Substitutions in a minibinder designed against the MPN domain of Rpic_2712

A tryptophan on a β-strand is the most distinctive residue of the binding site on the target, the MPN domain of the UPF0758 protein Rpic_2712 from Ralstonia pickettii. The site also includes hydrophobic residues on a helix and a group of charged side chains. All structures and binding effects described here were predicted by computation, and none was measured in an experiment.

Target sequence: TFESAQSVKDFLRLTLGHRPHEVFACFFLDVRHRLIAWEELFRGTLTEARVYPREIAKRALHHNAAAVILAHNHPTGNTEPSESDVILTRELCRALAMLDVIVLDHMIVGRNHVYGFLEHGKM

Starting minibinder, 87 residues: MEKKIRKLVNALTEREFRIMISAAQSAANAYAADLYTEEEIAEMFSKVETKEDLIQLFAKLAGEMSEENAEDFFKKLKAMFNILKNQ

Backbone model:
């Protein structure tokens, strides 16, 4: 189930699709890419969400995750990644790879649509 | 509604149950936003220890929503259950 982008997108619409502020969350997956945990890690206020690689790493190690899928929402509904989103994603990929944790994808959730970095060549 | 919720929750393994608690909290933040703050919802979900606790919390939240929102909330919960059961 968590082997398909559509299952991930369906889950994300249910959890992040109607939120009034930015939320950054992670799926933590085992070596077979089965979901072992879902966590909302950071919440923005009106203008900013701060994402710290060390906090994501701590949770990944806690769950003994082999892989993660990153997700956040845009309350405005626009799912196009900003340049900051792309840079952050690359930084997280590098940081987690040092711990043998693979970032499989980053999903941006709007009201009725989910944008996947992998399928659009952004990672 | 409680009977349908109970059937779904009772079918979860222990691992699926733990995932569902956090996923359901995320969903409640979306569907009960006009009723409770995210802090209040976090407090409610922090008290969930057993399947019966989760069933009762789902039933409580659904009962406080409009009929339309409660039906949609249940559909979303069922979709999440199906995703977890099919992995």

In the starting model, binder helix 2 lay against the tryptophan, target Trp38, while helix 5 ran along target Asp10, Phe11 and Leu14, and helix 3 reached target Arg19 and Arg43. Each design made a single substitution in the current lead, initially the starting design, and was compared with it.

The first design changed Ile19 to Lys in binder helix 2, where the isoleucine rested against target Leu35 and Ile36. The substitution was predicted to destabilize the complex severely. No reliable binding arrangement emerged, probably because a charged amine was a poor match for these aliphatic side chains.

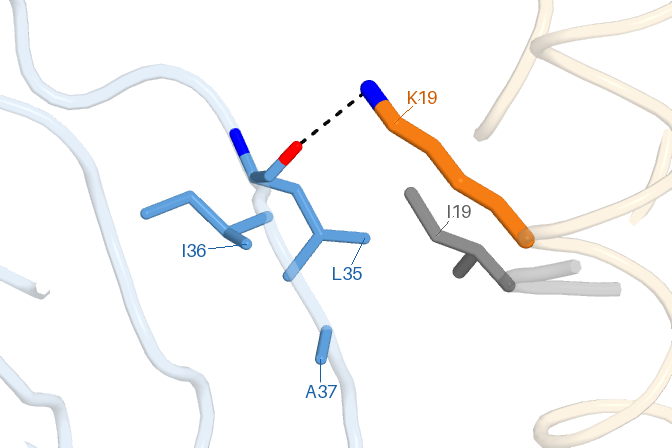
Binder Ile19 to Lys, with the old side chain in gray, the new one in orange, and target Leu35, Ile36 and Ala37 in blue. Only one of the repeated predictions is pictured each time, with dashes for its possible hydrogen bonds; a bond that most other predictions lack is treated as absent in the text.

In binder helix 5, Leu84 to Phe replaced a residue that only grazed target Leu35. Predicted affinity was much lower. The ring packed against target Phe11 and Leu35, so lost contact did not explain the result; its bulk may have disturbed the seating of the helix.

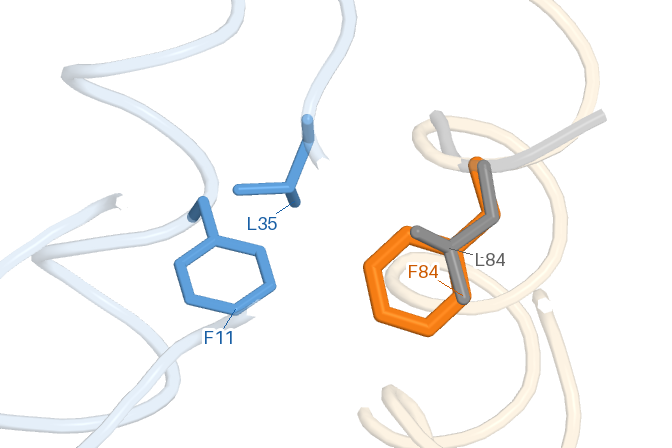
Binder Leu84 to Phe, with target Phe11 and Leu35.

Near the end of that helix, Asn86 to Leu altered a residue in marginal contact with target Thr1. This was predicted to be harmful. The leucine merely brushed target Ser7, suggesting that it added hydrophobic surface with little to bury it against.

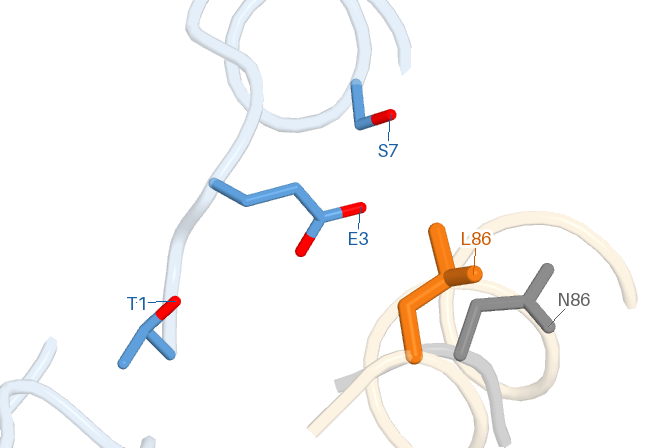
Binder Asn86 to Leu, with target Thr1, Glu3 and Ser7.

Binder Ile19 to Tyr revisited the contact with target Leu35 and Ile36. Predicted affinity fell sharply, and the binder could not be placed with confidence. The large, polar-tipped ring probably could not reproduce the fit of isoleucine.

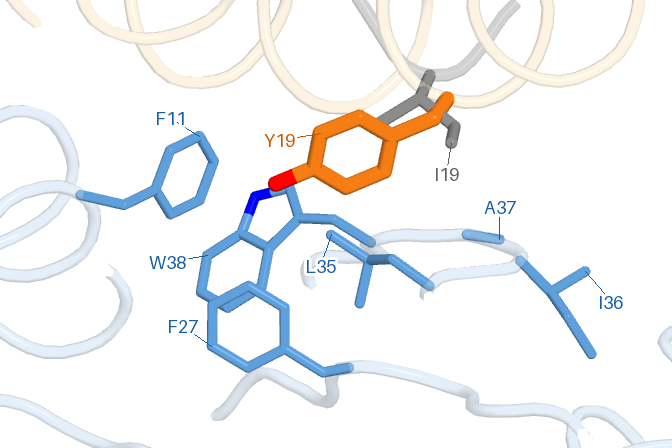
Binder Ile19 to Tyr, with target Phe11, Phe27, Leu35, Ile36 and Trp38.

Ser22 to Met, in binder helix 2, replaced a serine that lay against target Trp38 and hydrogen-bonded to its backbone. The substitution was predicted to be very harmful. The model gave no dependable complex, perhaps because the helix passed too close to the strand to admit a long side chain.

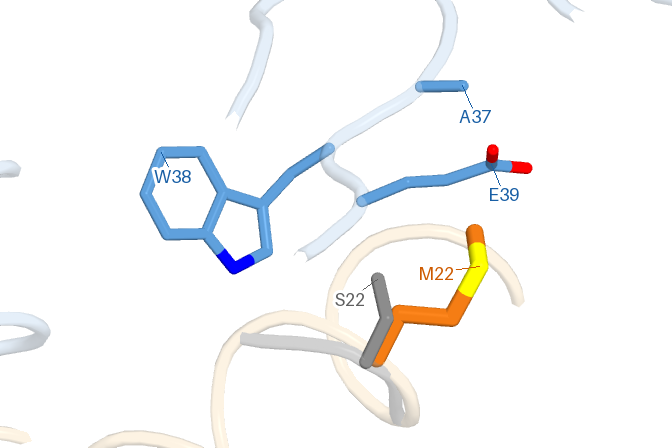
Binder Ser22 to Met, overlaid on the earlier design's pose, with target Ala37, Trp38 and Glu39.

Further along helix 2, Tyr31 to Phe removed the hydroxyl from a binder residue with no consistent target contact. This was predicted to stabilize the complex, and the design became the current lead. The phenylalanine made light contact with target Leu14. A less polar ring may have suited that leucine, although so small a contact explained the gain only weakly.

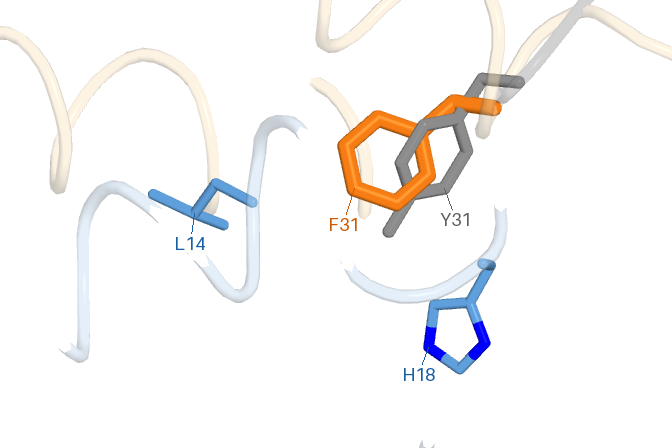
Binder Tyr31 to Phe, with target Leu14 and His18.

With Phe31 carried forward, Ala23 to Gly in binder helix 2 deleted a methyl group that sat against target Phe11. Predicted affinity was lower. Glycine only skimmed target Phe11, Thr15 and Trp38, while binder Met80 gained contact with Phe11 and binder Gln87 left target Thr1. The methyl probably filled a small space, and glycine also tends to weaken helices.

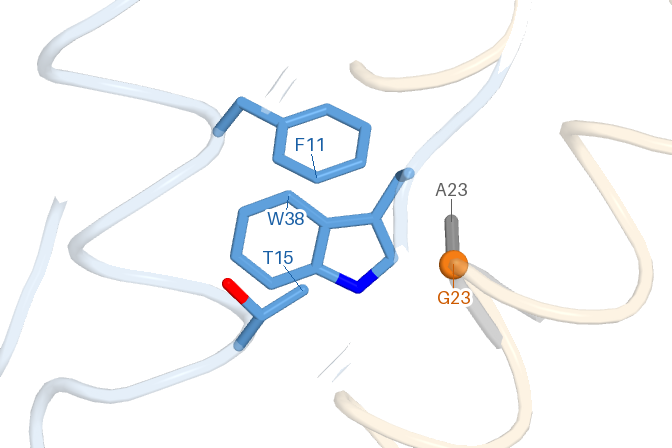
Binder Ala23 to Gly, with target Phe11, Thr15 and Trp38.

Ile83 to Leu changed the branching of a binder helix 5 residue that contacted target Phe2, Asp10 and Phe11. It was predicted to destabilize the complex strongly. Leucine kept Phe2 but otherwise faced target Ser7 and Val8, and binder Met80 moved from target Leu14 to Phe11 and Leu35. Side-chain shape appeared to matter, though these shifts alone did not account for the loss.

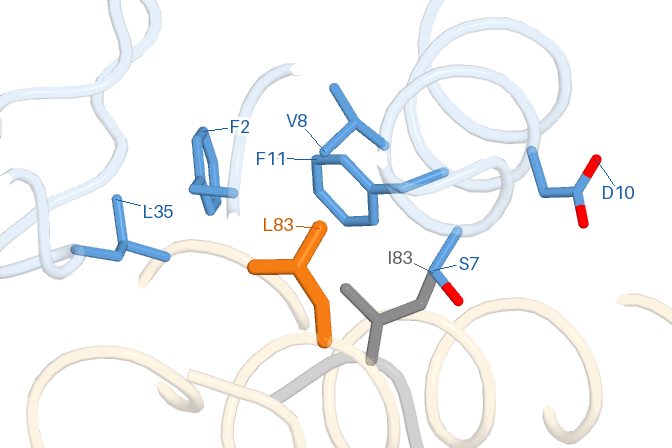
Binder Ile83 to Leu, with target Phe2, Ser7, Val8, Asp10 and Phe11.

Binder Ser22 to Gly removed the side chain at the position that hydrogen-bonded to the backbone of target Trp38. Much lower affinity was predicted. Glycine hardly reached the tryptophan, and binder Ser26 also stopped packing against it, although binder Asn29 gained a hydrogen bond to target Glu40. Looser packing and a more flexible helix were plausible causes.

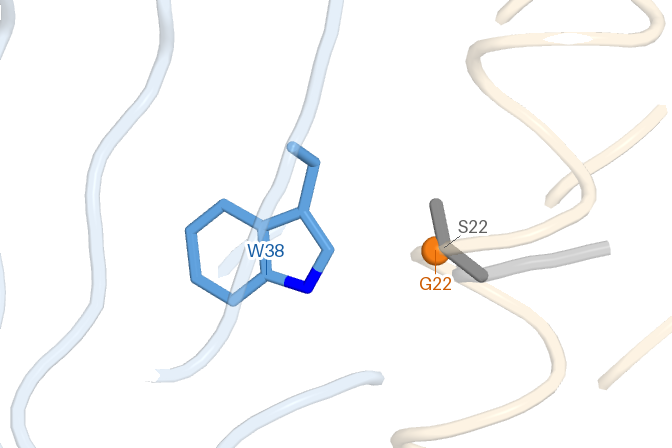
Binder Ser22 to Gly, with target Trp38.

In binder helix 3, Glu38 to Trp replaced a residue that formed salt bridges with target Arg19 and Arg43 and a hydrogen bond with target His21. The substitution was predicted to be highly damaging. The indole only leaned on Arg43, and despite some new contacts elsewhere, helix 2 lost packing against target Phe11, Thr15 and Ile36. The carboxylate had probably anchored the binder at this basic patch.

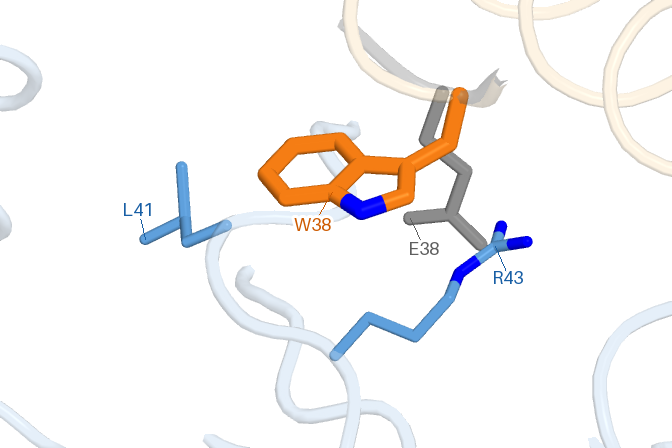
Binder Glu38 to Trp, with the old binder overlaid on the new pose beside target Leu41 and Arg43.

Ser26 to Gln lengthened a binder helix 2 residue that nestled against target Thr15 and Trp38 and hydrogen-bonded to Trp38 and Glu40. Predicted affinity was far lower, with no well-defined binding mode. Glutamine can also form hydrogen bonds, but it was probably too long to make them in this space.

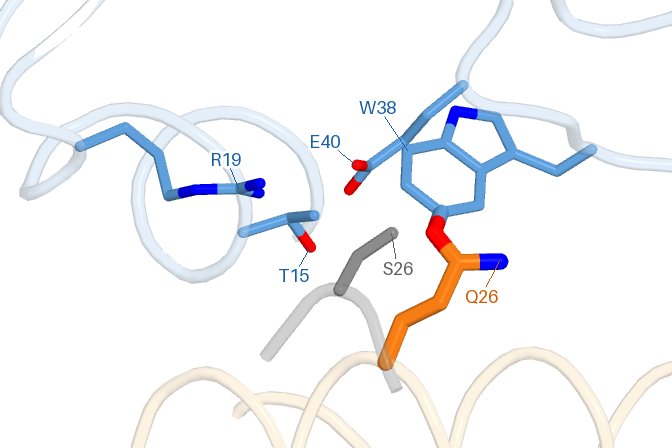
Binder Ser26 to Gln, with target Thr15, Arg19, Trp38 and Glu40.

Binder Ser22 to Thr added a methyl group to the serine bonded to the backbone of target Trp38. This was predicted to destabilize the complex. Threonine kept the hydrogen bond and packed against the tryptophan, while binder Gln87 lost target Thr1. The contacts offered no clear explanation, but a β-branched residue may have suited this close-fitting helical position less well.

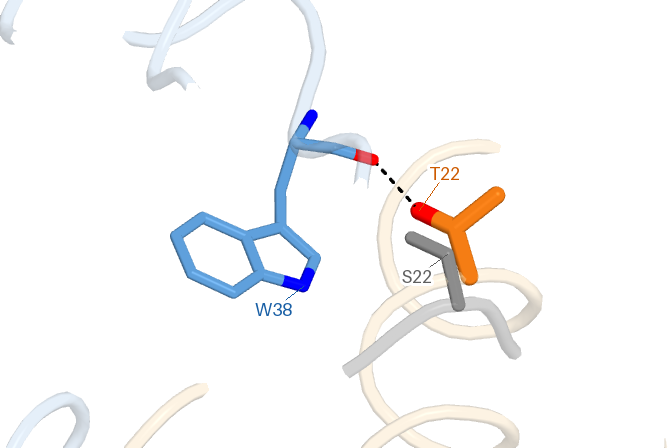
Binder Ser22 to Thr, with target Trp38.

Ile19 to Val shortened the binder side chain lying on target Leu35 and Ile36. The design had much lower predicted affinity, and its placement on the target was uncertain. Together with the lysine and tyrosine results, this suggested that the position depended on both the size and the hydrophobicity of isoleucine.

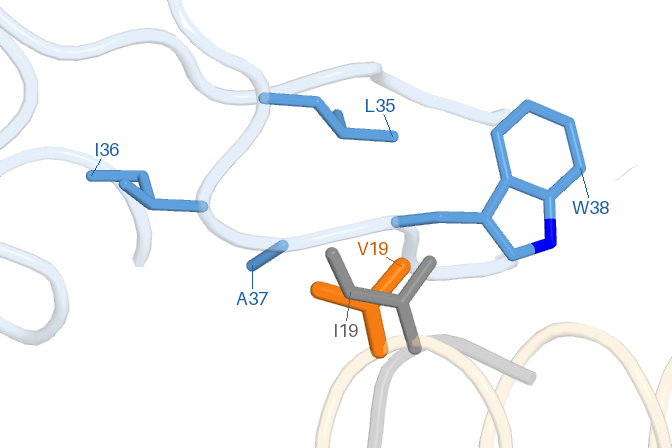
Binder Ile19 to Val, with target Leu35, Ile36, Ala37 and Trp38.

Binder Ile83 to Tyr put an aromatic ring where isoleucine met target Phe2, Asp10 and Phe11. It was predicted to be very harmful, and no convincing complex was obtained. As with leucine, the likely cause was a shape that fitted poorly against the target helix.

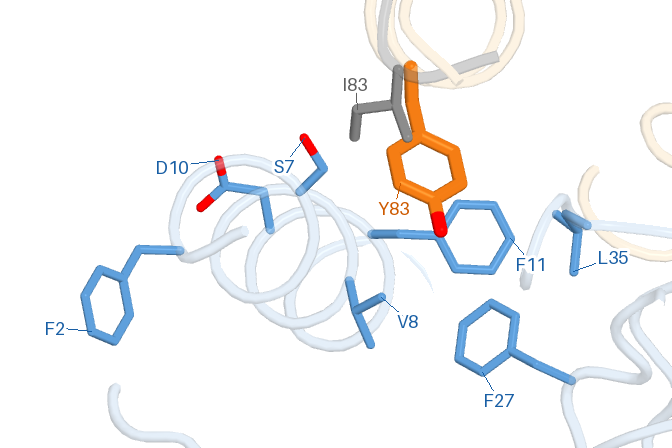
Binder Ile83 to Tyr, with target Phe2, Ser7, Val8, Asp10 and Phe11.

Leu84 to Gly removed the binder side chain that lightly touched target Leu35. Predicted affinity dropped steeply. Glycine made no lasting target contact, and binder Ile83 and Gln87 lost target Phe2 and Thr1, respectively. Since phenylalanine had also fared badly, leucine may have served mainly to hold the end of helix 5 in position.

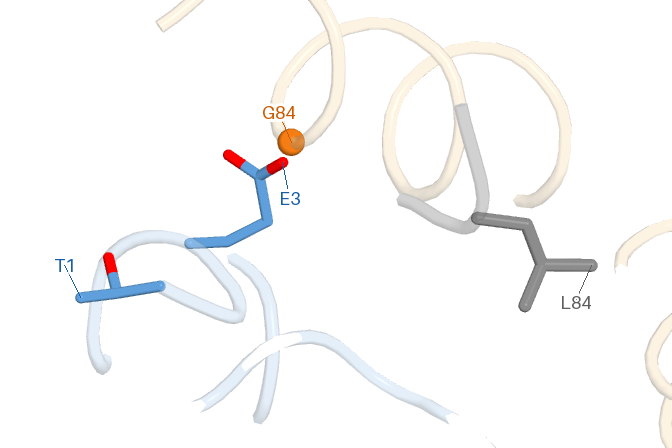
Binder Leu84 to Gly, with the old binder overlaid on the new pose beside target Thr1 and Glu3.

Lys76 to Ala trimmed a binder helix 5 residue that rested on target Leu14. The substitution was predicted to stabilize the complex greatly, and this design became the current lead. Alanine still contacted Leu14, binder Phe31 and Asp72 now packed against it too, and binder Ala30 met target Thr15. Binder Ser22 lost its hydrogen bond, while Met80 and Ile83 parted from target Leu14 and Asp10, respectively. Removing the long, charged side chain probably let helices 2 and 5 close around the target leucine.

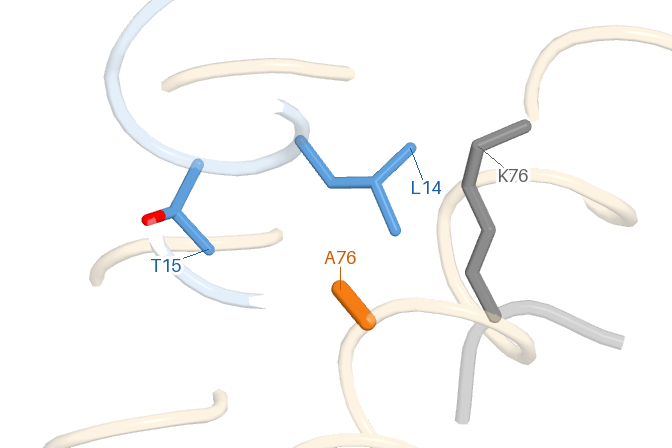
Binder Lys76 to Ala, with target Leu14 and Thr15.

With Phe31 and Ala76 retained, binder Ala23 to Lys replaced the methyl group facing target Phe11. Predicted affinity was far lower, and the binder found no reliable position. Given the glycine result, this space seemed to suit a methyl group but not a long, charged chain.

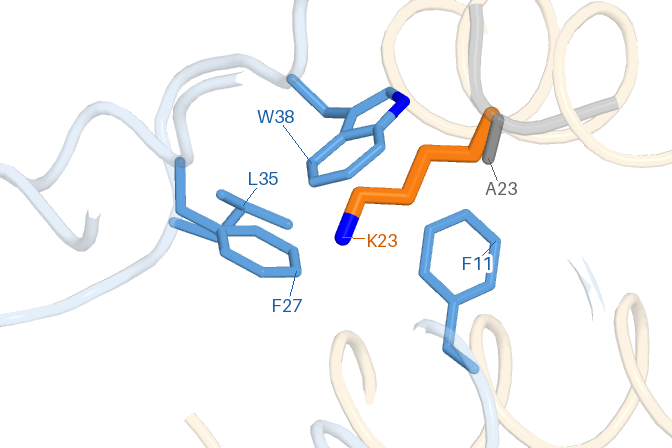
Binder Ala23 to Lys, with target Phe11, Phe27, Leu35 and Trp38.

Met80 to Glu, in binder helix 5, changed a residue that lay against target Phe11 and Leu35 in the current lead. It was predicted to destabilize the complex severely. No trustworthy arrangement resulted, probably because burying a carboxylate among nonpolar side chains is costly.

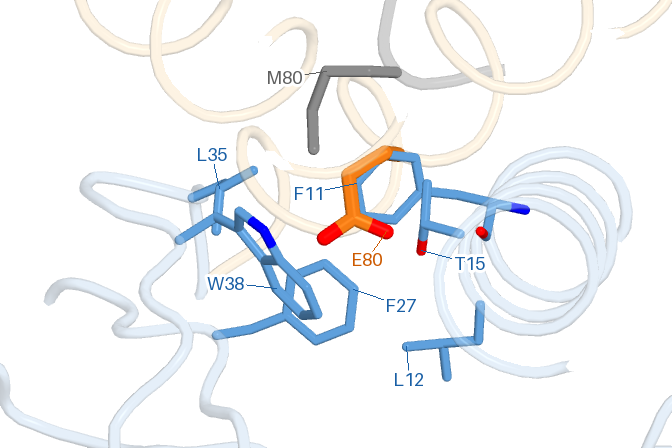
Binder Met80 to Glu, overlaid on the earlier design's pose, with target Phe11, Leu12, Thr15, Phe27, Leu35 and Trp38.

The best design overall combined Tyr31 to Phe with Lys76 to Ala. Its predicted affinity was much higher than that of the starting design, and its interface was modelled with confidence.

Final sequence: MEKKIRKLVNALTEREFRIMISAAQSAANAFAADLYTEEEIAEMFSKVETKEDLIQLFAKLAGEMSEENAEDFFKALKAMFNILKNQ

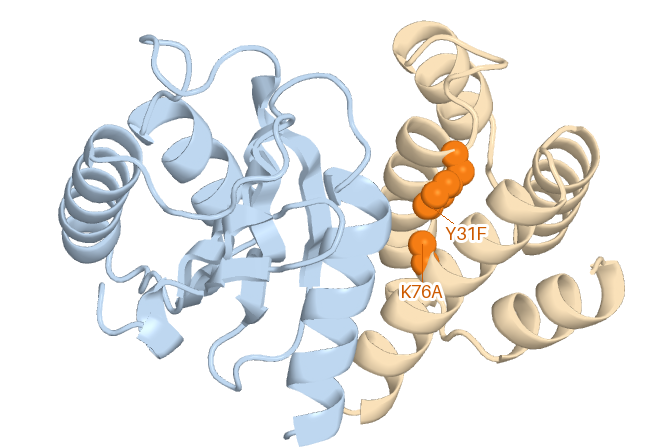
The final complex, with the target in pale blue, the binder in pale orange, and the substituted side chains, binder Phe31 and Ala76, as orange spheres.

Overall, the predictions favored closely fitted nonpolar side chains over the target's hydrophobic surface: binder Ile19 against target Leu35 and Ile36, binder Met80 against target Phe11 and Leu35, and binder Ile83 against target Ser7 and Val8, with binder Leu84 probably in support. Around target Leu14, they favored a small residue at binder position 76 and a ring without a hydroxyl at position 31. Where helix 2 passed close to the target, they preferred serine at positions 22 and 26, beside target Trp38, and alanine at 23, beside target Phe11. Binder Ser26 supplied hydrogen bonds to target Trp38 and Glu40, and the acidic binder Glu38 paired with target Arg19 and Arg43.

The predictions argued against placing charges on the hydrophobic surface, enlarging the small residues of helix 2, cutting fitted side chains back to glycine, or giving up the salt bridges. Even conservative substitutions, valine at binder position 19 and leucine at 83, carried large predicted penalties, so the favored side chains matched this target in shape as well as in chemistry.